# Antibody substitutions against a HicA family toxin

The target is a type II toxin-antitoxin system HicA family toxin.

Target sequence: MRLPPELRSITVRELCAALERDGFVLDRQRGSHRVYYNPQDKRRVVIPYHRPGATLPYGTLKGIISDLGWTEEDFKRLKLL

Starting antibody Fv, numbered sequentially along each chain: VH: QVQLVQSGAEVKKPGSSVKVSCKASGDTFGYYSISWVRQAPGQGLEWMGGIIILIDLINYAPKFQDTVTITADKSTNTVYMEMRSLRSEDTAVYYCASGRGFTIPPNGLDPWGQGTLVTVSS VL: QSALTQPASVSGSPGQSITISCTGTSSDVVDLNFVSWYQQHPGKAPKLMIFDVSNRPSGVSNRFSGSKSGNTASLTISGLQVEDEADYYCSSYPLSDIRAVFGGGTKLTVL

Predicted structure:
């Protein structure tokens, strides 16, 4: 699966904001990582957060988005496009 | 592609300890958890415990919490499982397996190590 | 006794479809949305076949499918082949964390 080119430049901070718009809450923060929890499906995601203004490697970002099940419609809804 | 390589087979006496290693090679970014699962001869799979290295989260099944210790060495991408006070019924193949994906719970366990046979006999 | 119950054995002939069940025995496994299925051939490590009820990892044949209804998850193998003869385990996560439980396993015989 390929991400829209615009998503390759989103920051970790923008990804976390999108998670919050999608109903995730910050569950815990450990060192340079955050754990976000979705109360609706009881699933957590672990996000590298050492530099919130930086981007993630493409494979990492793609893997996270794929596991979240976000589609292009979700990218628009979550203000990533 | 990630691979998990475990230490070799061990023969132990009752009352002793064993420490099995599980080394990740390749891209380690996909590893949010490592689980230890054992299988006695002719028996099913039994989850023992697991660790999420990045956030130092360790869980054990209640049966193993007093005899098993899971640790990690981030500098070598290696997870260890030590089992103390070994008994003959602890004879089993011990597998490590990676939680797949970036979520908790993981998207299943994939990949698995090759397994480590631990034989406990006098 | 596991919190997930599987039949001890099932059998089928080449070309047929078979289904293996995995039934939760407590409310902790009622959330079968996290069910995974594993195939294990003798002397080999388990192989992930299905995760999150019905998702196939890359490289797993579409002959393998998963579903759930109520408190029972199912693995269906269509077009049964001799190499499908193996042990099959279901698994789930009772606390929605990394702690897993496994079913007791099902031996599939292909006759």
């Amino acid at each position: 699966m390929r991400l829209p080119p615009e998503l390759r430049s989103i920051t970790v901070r923008e990804l976390c904001a999108a998670l919050e718009r999608d109903g995730f809450v910050l569950d815990r923060q450990r060192g340079s990582h955050r754990v976000y929890y979705n109360p609706q499906d009881k699933r957590r995601v672990v996000i590298p957060y050492h530099r919130p203004g930086a981007t993630l490697p493409y494979g990492t970002l793609k893997g996270i988005i794929s596991d979240l099940g976000w589609t292009e419609e979700d990218f628009k809804r979550l203000k990533l496009l | 592609q990630v691979q998990l390589v475990q230490s070799g087979a061990e023969v132990k006496k009752p009352g002793s300890s064993v420490k099995v290693s599980c080394k990740a090679s390749g891209d380690t970014f996909g590893y949010y958890s490592i689980s230890w699962v054992r299988q006695a001869p002719g028996q099913g799979l039994e989850w023992m415990g697991g660790i999420i290295i990045l956030i130092d989260l360790i869980n054990y099944a209640p049966k193993f919490q007093d005899t098993v210790t899971i640790t990690a060495d981030k500098s070598t991408n290696t997870v260890y499982m030590e089992m103390r006070s070994l008994r003959s019924e602890d004879t089993a193949v011990y597998y490590c397996a990676s939680g797949r994906g970036f979520t908790i719970p993981p998207n299943g366990l994939d990949p698995w190590g090759q397994g480590t046979l631990v034989t406990v006999s006098s | 006794q596991s919190a997930l119950t599987q039949p001890a054995s099932v059998s089928g002939s080449p070309g047929q479809s078979i289904t293996i069940s995995c039934t939760g025995t407590s409310s902790d496994v009622v959330d079968l949305n996290f069910v995974s299925w594993y195939q294990q051939h003798p002397g080999k490590a388990p192989k992930l076949m299905i995760f999150d009820v019905s998702n196939r990892p890359s490289g797993v044949s579409n002959r393998f499918s998963g579903s759930k209804s109520g408190n029972t998850a199912s693995l269906t193998i269509s077009g049964l082949q001799v190499e499908d003869e193996a042990d099959y385990y279901c698994s789930s996560y009772p606390l929605s964390d990394i702690r897993a439980v496994f079913g007791g396993g099902t031996k599939l015989t292909v006759l």

All structures and binding effects described here come from computational prediction, not from laboratory experiments.

## Trial 1: heavy L57F and heavy I58P

In silico, heavy L57F with heavy I58P should leave affinity about unchanged. In CDR-H2, heavy L57 only grazes target R28, whereas phenylalanine packs against target R30, H33, V35 and V46. Heavy P58 adds a backbone hydrogen bond to target R30. However, the pose shifts and heavy L54 and I55 lose packing, which may offset these gains. The starting design remains the running best.

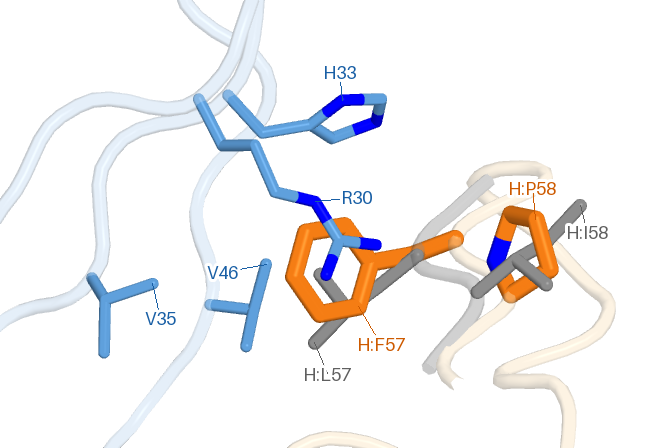
Heavy L57F and I58P near target R30, H33, V35 and V46, with the old binder laid onto the new pose (old side chains gray, new orange, target blue). These views use one predicted model apiece and draw its polar contacts as dashes; a bond that most other predictions lack is treated as absent in the text.

## Trial 2: heavy I55V and heavy N107S

The heavy I55V, heavy N107S variant is predicted to lose affinity. Heavy I55 packs against target R30 and V35 and makes a backbone hydrogen bond to R30; valine hardly reaches the target. In CDR-H3, serine loses the hydrogen bond from heavy N107 to target D67. Shortening either side chain could explain the decline, and neither substitution is kept.

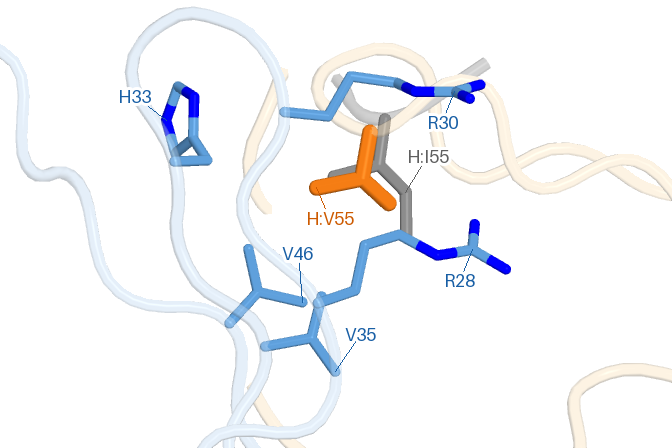
Heavy I55V beside target R30, H33, V35 and V46.

## Trial 3: heavy T103L and light D31E

The predicted affinity of the heavy T103L, light D31E variant, set against the running best, comes out ahead. Heavy T103 packs only against target R43, while leucine also reaches V45, D67 and L68, plausibly burying more nonpolar surface. In CDR-L1, glutamate's extra methylene turns a faint contact with target K42 into a salt bridge. Either or both may be responsible, and this variant becomes the running best.

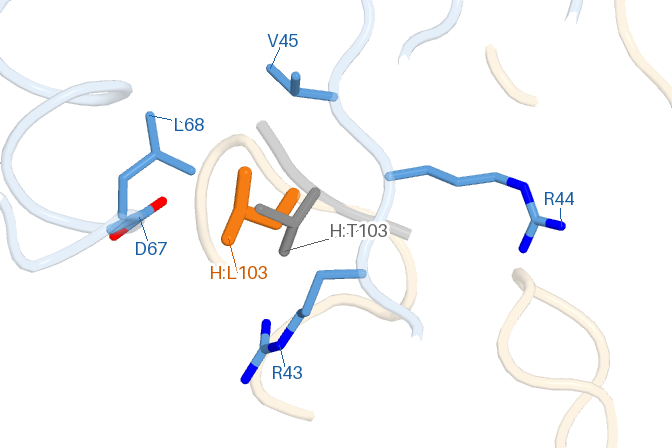
Heavy T103L among target R43, V45, D67 and L68.

## Trial 4: heavy L54Y and heavy F102L

If heavy L54Y with heavy F102L is tested, it is expected to fall behind the running best. Tyrosine keeps heavy L54's contact with target H33 but loses V46. Heavy F102 lies across target helix residues T60, G63 and I64; leucine retains only I64 of these, though it gains a backbone hydrogen bond with target V46. The broad ring probably covers the helix better. Both substitutions are dropped.

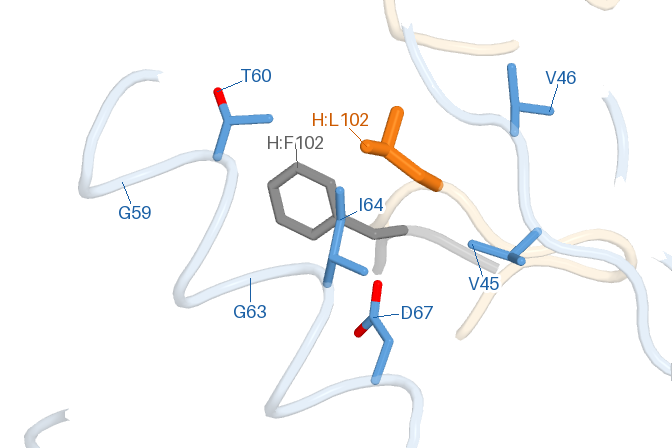
Heavy F102L against target T60, G63, I64 and D67.

## Trial 5: heavy L54Y and heavy L103F

In silico, heavy L54Y with heavy L103F should lower affinity sharply. Heavy Y54 trades target H33 and V46 for P48, and light S96 loses its backbone hydrogen bond to target R44. Heavy F103 touches the same residues as leucine, so its contacts reveal no penalty, although a rigid ring may fit less comfortably. The running best stands.

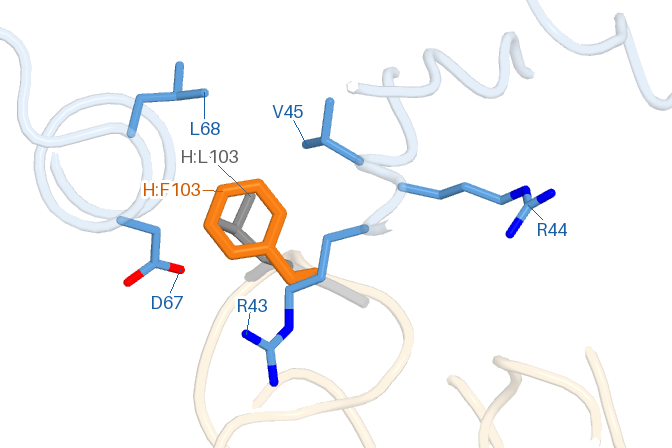
Heavy L103F among target R43, V45, D67 and L68.

## Trial 6: heavy I104L and light D52E

The heavy I104L, light D52E variant is expected to lose much affinity. Heavy I104 pairs backbone to backbone with target strand residue R44, which leucine scarcely contacts. Beta-branched isoleucine may better support that extended conformation. In CDR-L2, light D52 loses its salt bridge to target R43 on becoming glutamate, so preserving charge does not guarantee preserving geometry. Neither substitution is kept.

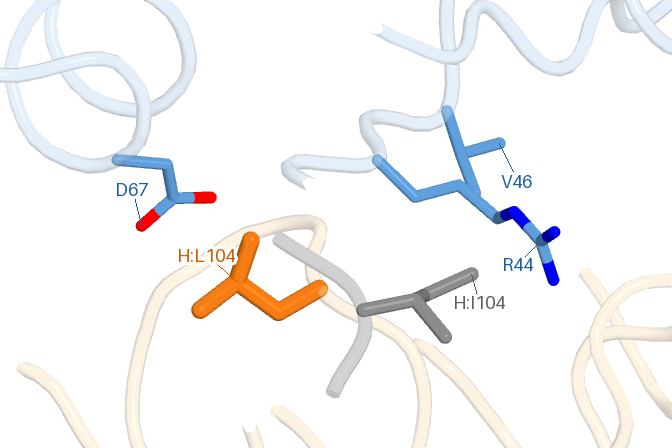
Heavy I104L near target R44 and V46.

## Trial 7: heavy I52W and heavy P105A

The computed affinity of the heavy I52W, heavy P105A variant comes out far behind the running best. Heavy I52 only brushes target V46, and heavy P105 brushes target K42 and R43; neither replacement makes steady contact. The pose shifts, and heavy N107 loses the hydrogen bond it makes to target R43 in the running best. Tryptophan's bulk or the loss of proline's rigidity could be responsible. Both are discarded.

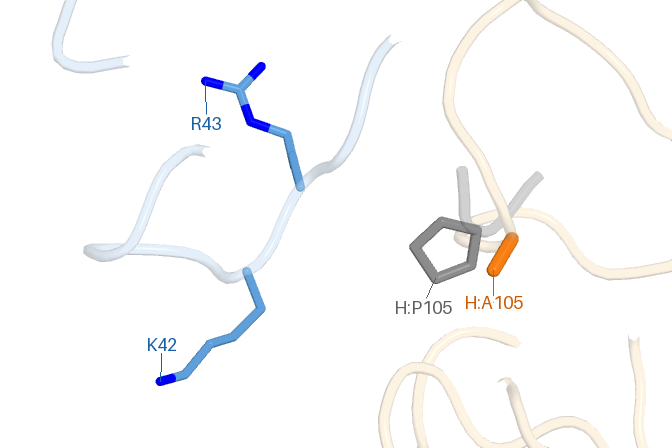
Heavy P105A near target K42 and R43.

## Trial 8: heavy L57F and light I98L

If heavy L57F with light I98L is tested, it is predicted to come out about level with the running best. Phenylalanine again packs against target R30, H33, V35 and V46. In CDR-L3, light position 98 goes from no steady contact to packing against target R28 and V35. The pose shifts, costing heavy I55 its contact with target R30 and light S96 its bond to target R44. The contacts seem to trade off, and the running best stays.

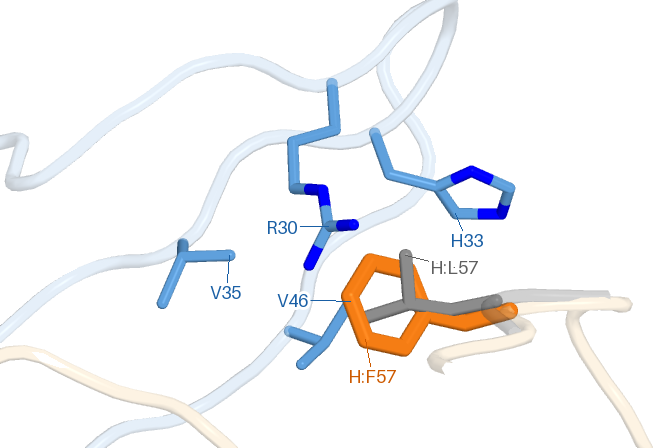
Heavy L57F by target R30, H33, V35 and V46, with the old binder laid onto the new pose.

## Trial 9: heavy L57M and heavy P105R

In silico, heavy L57M with heavy P105R should greatly reduce affinity. Methionine gains packing against target V35, but arginine puts a positive charge beside target R43. Heavy N107 again loses its bond to that residue. Repulsion may add to a cost of removing proline from the loop. Neither substitution is carried forward.

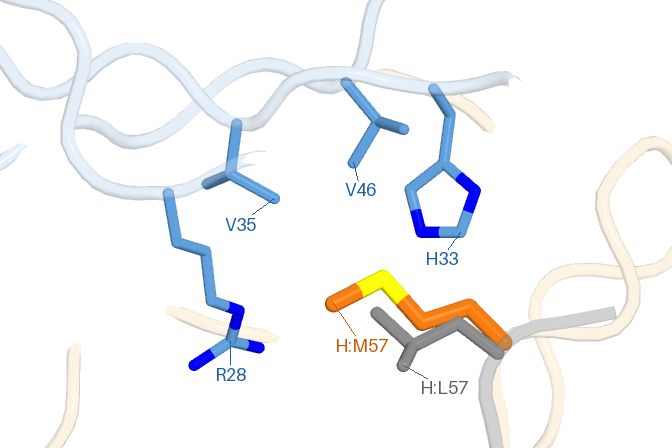
Heavy L57M near target R28, H33, V35 and V46, with the old binder laid onto the new pose.

## Trial 10: heavy I55M and heavy P105T

The heavy I55M, heavy P105T variant is predicted to suffer a large loss of affinity. Heavy I55 packs against target R30, H33 and V46, whereas methionine lies against V46, I47 and P48 in a shifted pose. Heavy T105 makes no steady contact, and the heavy N107 bond to target R43 disappears. That recurring loss suggests proline helps position CDR-H3. Both substitutions are set aside.

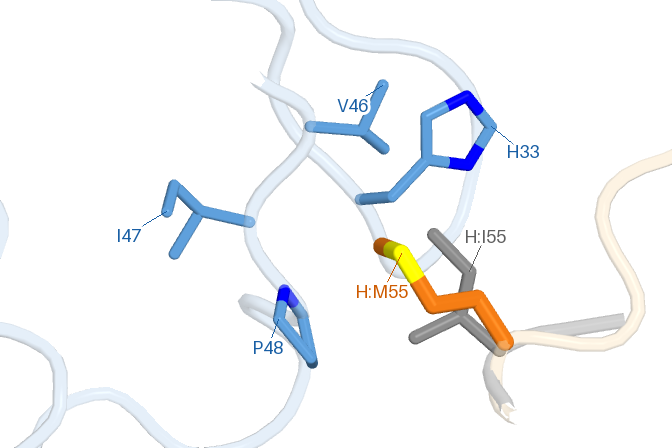
Heavy I55M beside target H33, V46, I47 and P48, with the old binder laid onto the new pose.

## Trial 11: heavy L103V and light L95V

The modelled affinity of the heavy L103V, light L95V variant falls well short of the running best. Heavy V103 keeps target V45 and D67 but loses R43 and L68. Light position 95 only skims the target with either side chain. Alongside the threonine and phenylalanine variants, this suggests that leucine's reach and shape suit heavy position 103, though no trial changes it alone. The running best is unchanged.

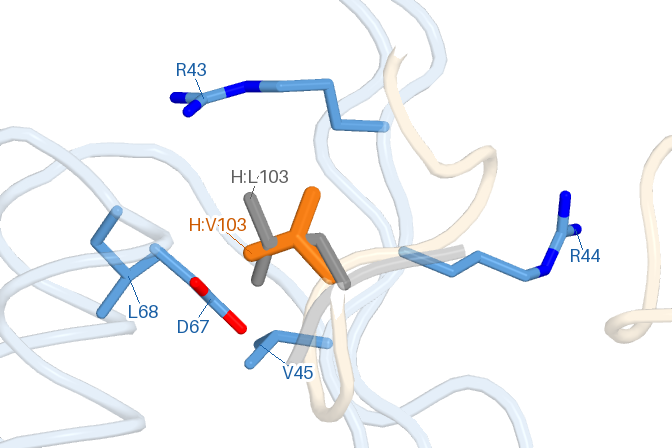
Heavy L103V among target R43, V45, D67 and L68.

## Trial 12: heavy F102M and heavy P105M

If heavy F102M with heavy P105M is tested, it is expected to finish far behind the running best. Like leucine, heavy M102 keeps target I64 but gives up T60 and G63. Heavy M105 gains packing against target R44, yet the pose shifts and heavy N107 loses its bond to target R43. Flexible methionine seems a poor stand-in for either ring, and neither substitution is kept.

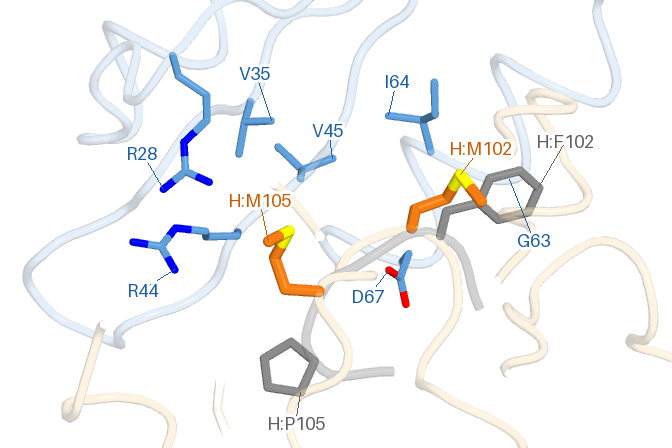
Heavy F102M and P105M with target R44, G63, I64 and D67.

## Trial 13: heavy G101P and heavy N107D

In silico, heavy G101P with heavy N107D should raise affinity. Proline packs against target D67, which glycine hardly touches, and may stiffen CDR-H3. Aspartate converts the hydrogen bond with target R43 into a salt bridge. Nearby, heavy R100 gains packing against target D67, and heavy F102 regains backbone pairing with target V46. The credit cannot be divided, and both substitutions enter the running best.

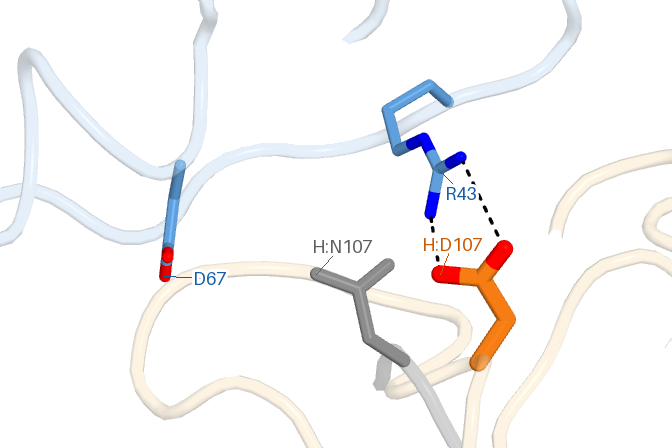
Heavy N107D with target R43 and D67.

## Trial 14: heavy I104V and light I98L

The heavy I104V, light I98L variant is predicted to lose affinity heavily. Valine, also beta-branched, preserves isoleucine's backbone pairing with target R44 and its packing against R44 and V46. Light L98 gains target R28. These local contacts do not explain the decline, but the pose shifts and heavy L54 leaves target H33 and V46. Both substitutions are dropped.

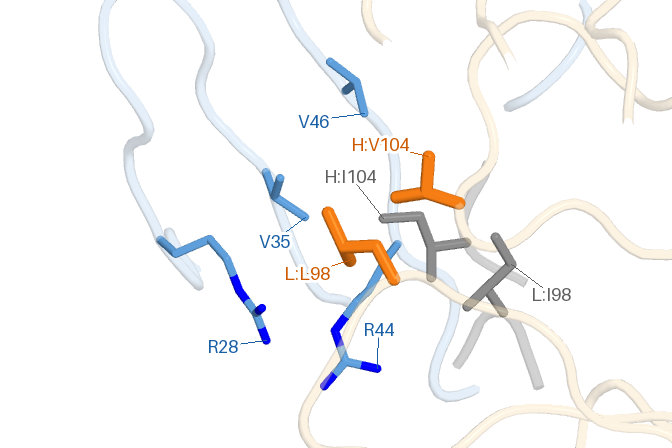
Heavy I104V and light I98L near target R28, V35, R44 and V46.

## Trial 15: heavy Y31N and heavy P101G

The predicted affinity of the heavy Y31N, heavy P101G variant trails the running best by a wide margin. In CDR-H1, asparagine loses tyrosine's faint contact with target T60. With glycine restored, heavy positions 100 and 101 both stop packing against target D67, and the pose shifts. This fits a bracing role for proline, although heavy Y31N may contribute. The running best is retained.

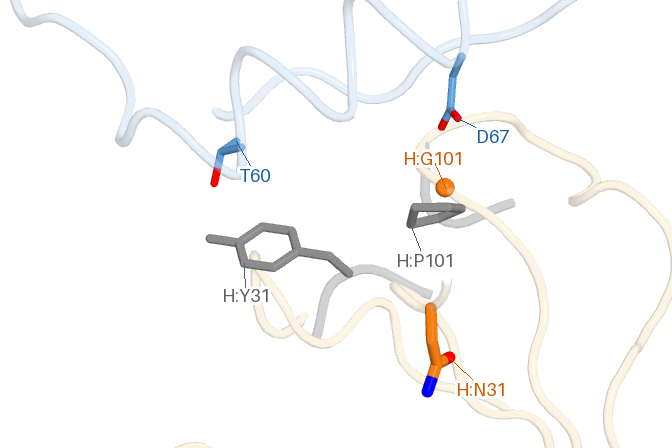
Heavy P101G and Y31N near target T60 and D67.

## Trial 16: heavy L54F and light F34N

If heavy L54F with light F34N is tested, it is predicted to land far behind the running best. Heavy L54 packs against target H33 and V46, and light F34 against target K42 and R43, whose long side chains offer nonpolar surface to a ring. The variant yields no reliable structure, so its contacts and the cause of the decline are uncertain. Neither substitution is kept.

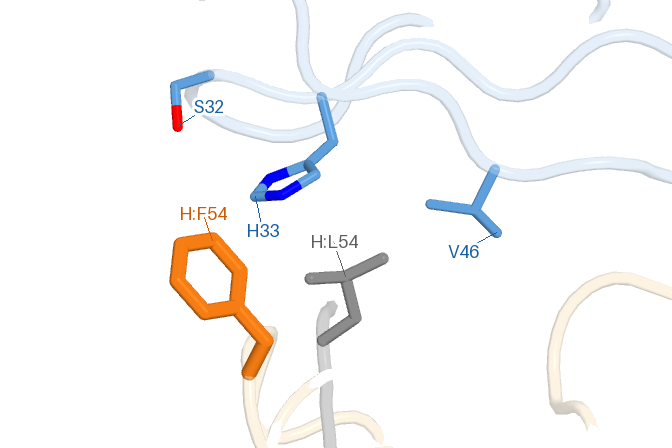
Heavy L54F near target S32, H33 and V46, with the variant laid onto the earlier design's pose.

## What the target wants from a binder

The overall best design comes from trial 13 and carries heavy G101P, T103L and N107D with light D31E. Its interface is modelled confidently, and it is predicted to bind better than the starting design.

Final sequence: VH: QVQLVQSGAEVKKPGSSVKVSCKASGDTFGYYSISWVRQAPGQGLEWMGGIIILIDLINYAPKFQDTVTITADKSTNTVYMEMRSLRSEDTAVYYCASGRPFLIPPDGLDPWGQGTLVTVSS VL: QSALTQPASVSGSPGQSITISCTGTSSDVVELNFVSWYQQHPGKAPKLMIFDVSNRPSGVSNRFSGSKSGNTASLTISGLQVEDEADYYCSSYPLSDIRAVFGGGTKLTVL

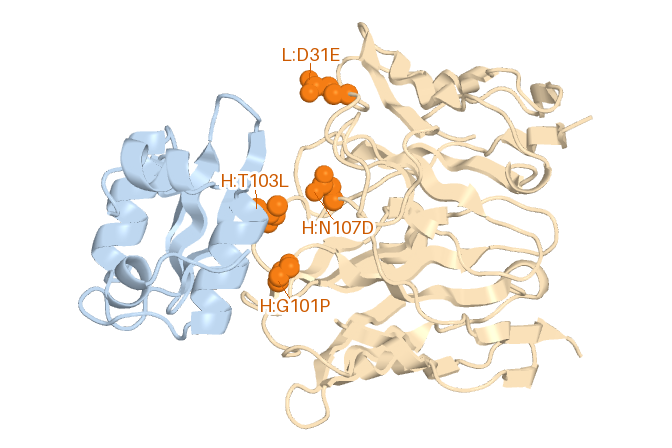
The final complex, with the target pale blue, the binder pale orange and side chains that differ from the start as orange spheres.

The predictions, all from paired substitutions, favor an interface centered on CDR-H3. Heavy F102 lays an aromatic ring across target T60, G63 and I64, and heavy L103 sets a medium aliphatic side chain against target R43, V45 and D67. The backbones of heavy F102 and I104 pair with target V46 and R44. Prolines at heavy 101 and 105 probably hold this loop in shape.

The target's basic residues favor well-placed acids: light E31 for target K42, and heavy D107 and light D52 for target R43, with light F34 packing alongside. Target H33 and V46 favor aliphatic partners, heavy L54 and I55.

The predictions argue against aromatics at heavy 54, replacing heavy F102, I104 or P105, resizing heavy L103, and placing positive charge near target R43. Extra packing from heavy position 57 or light position 98 brings no predicted gain in the combinations tried.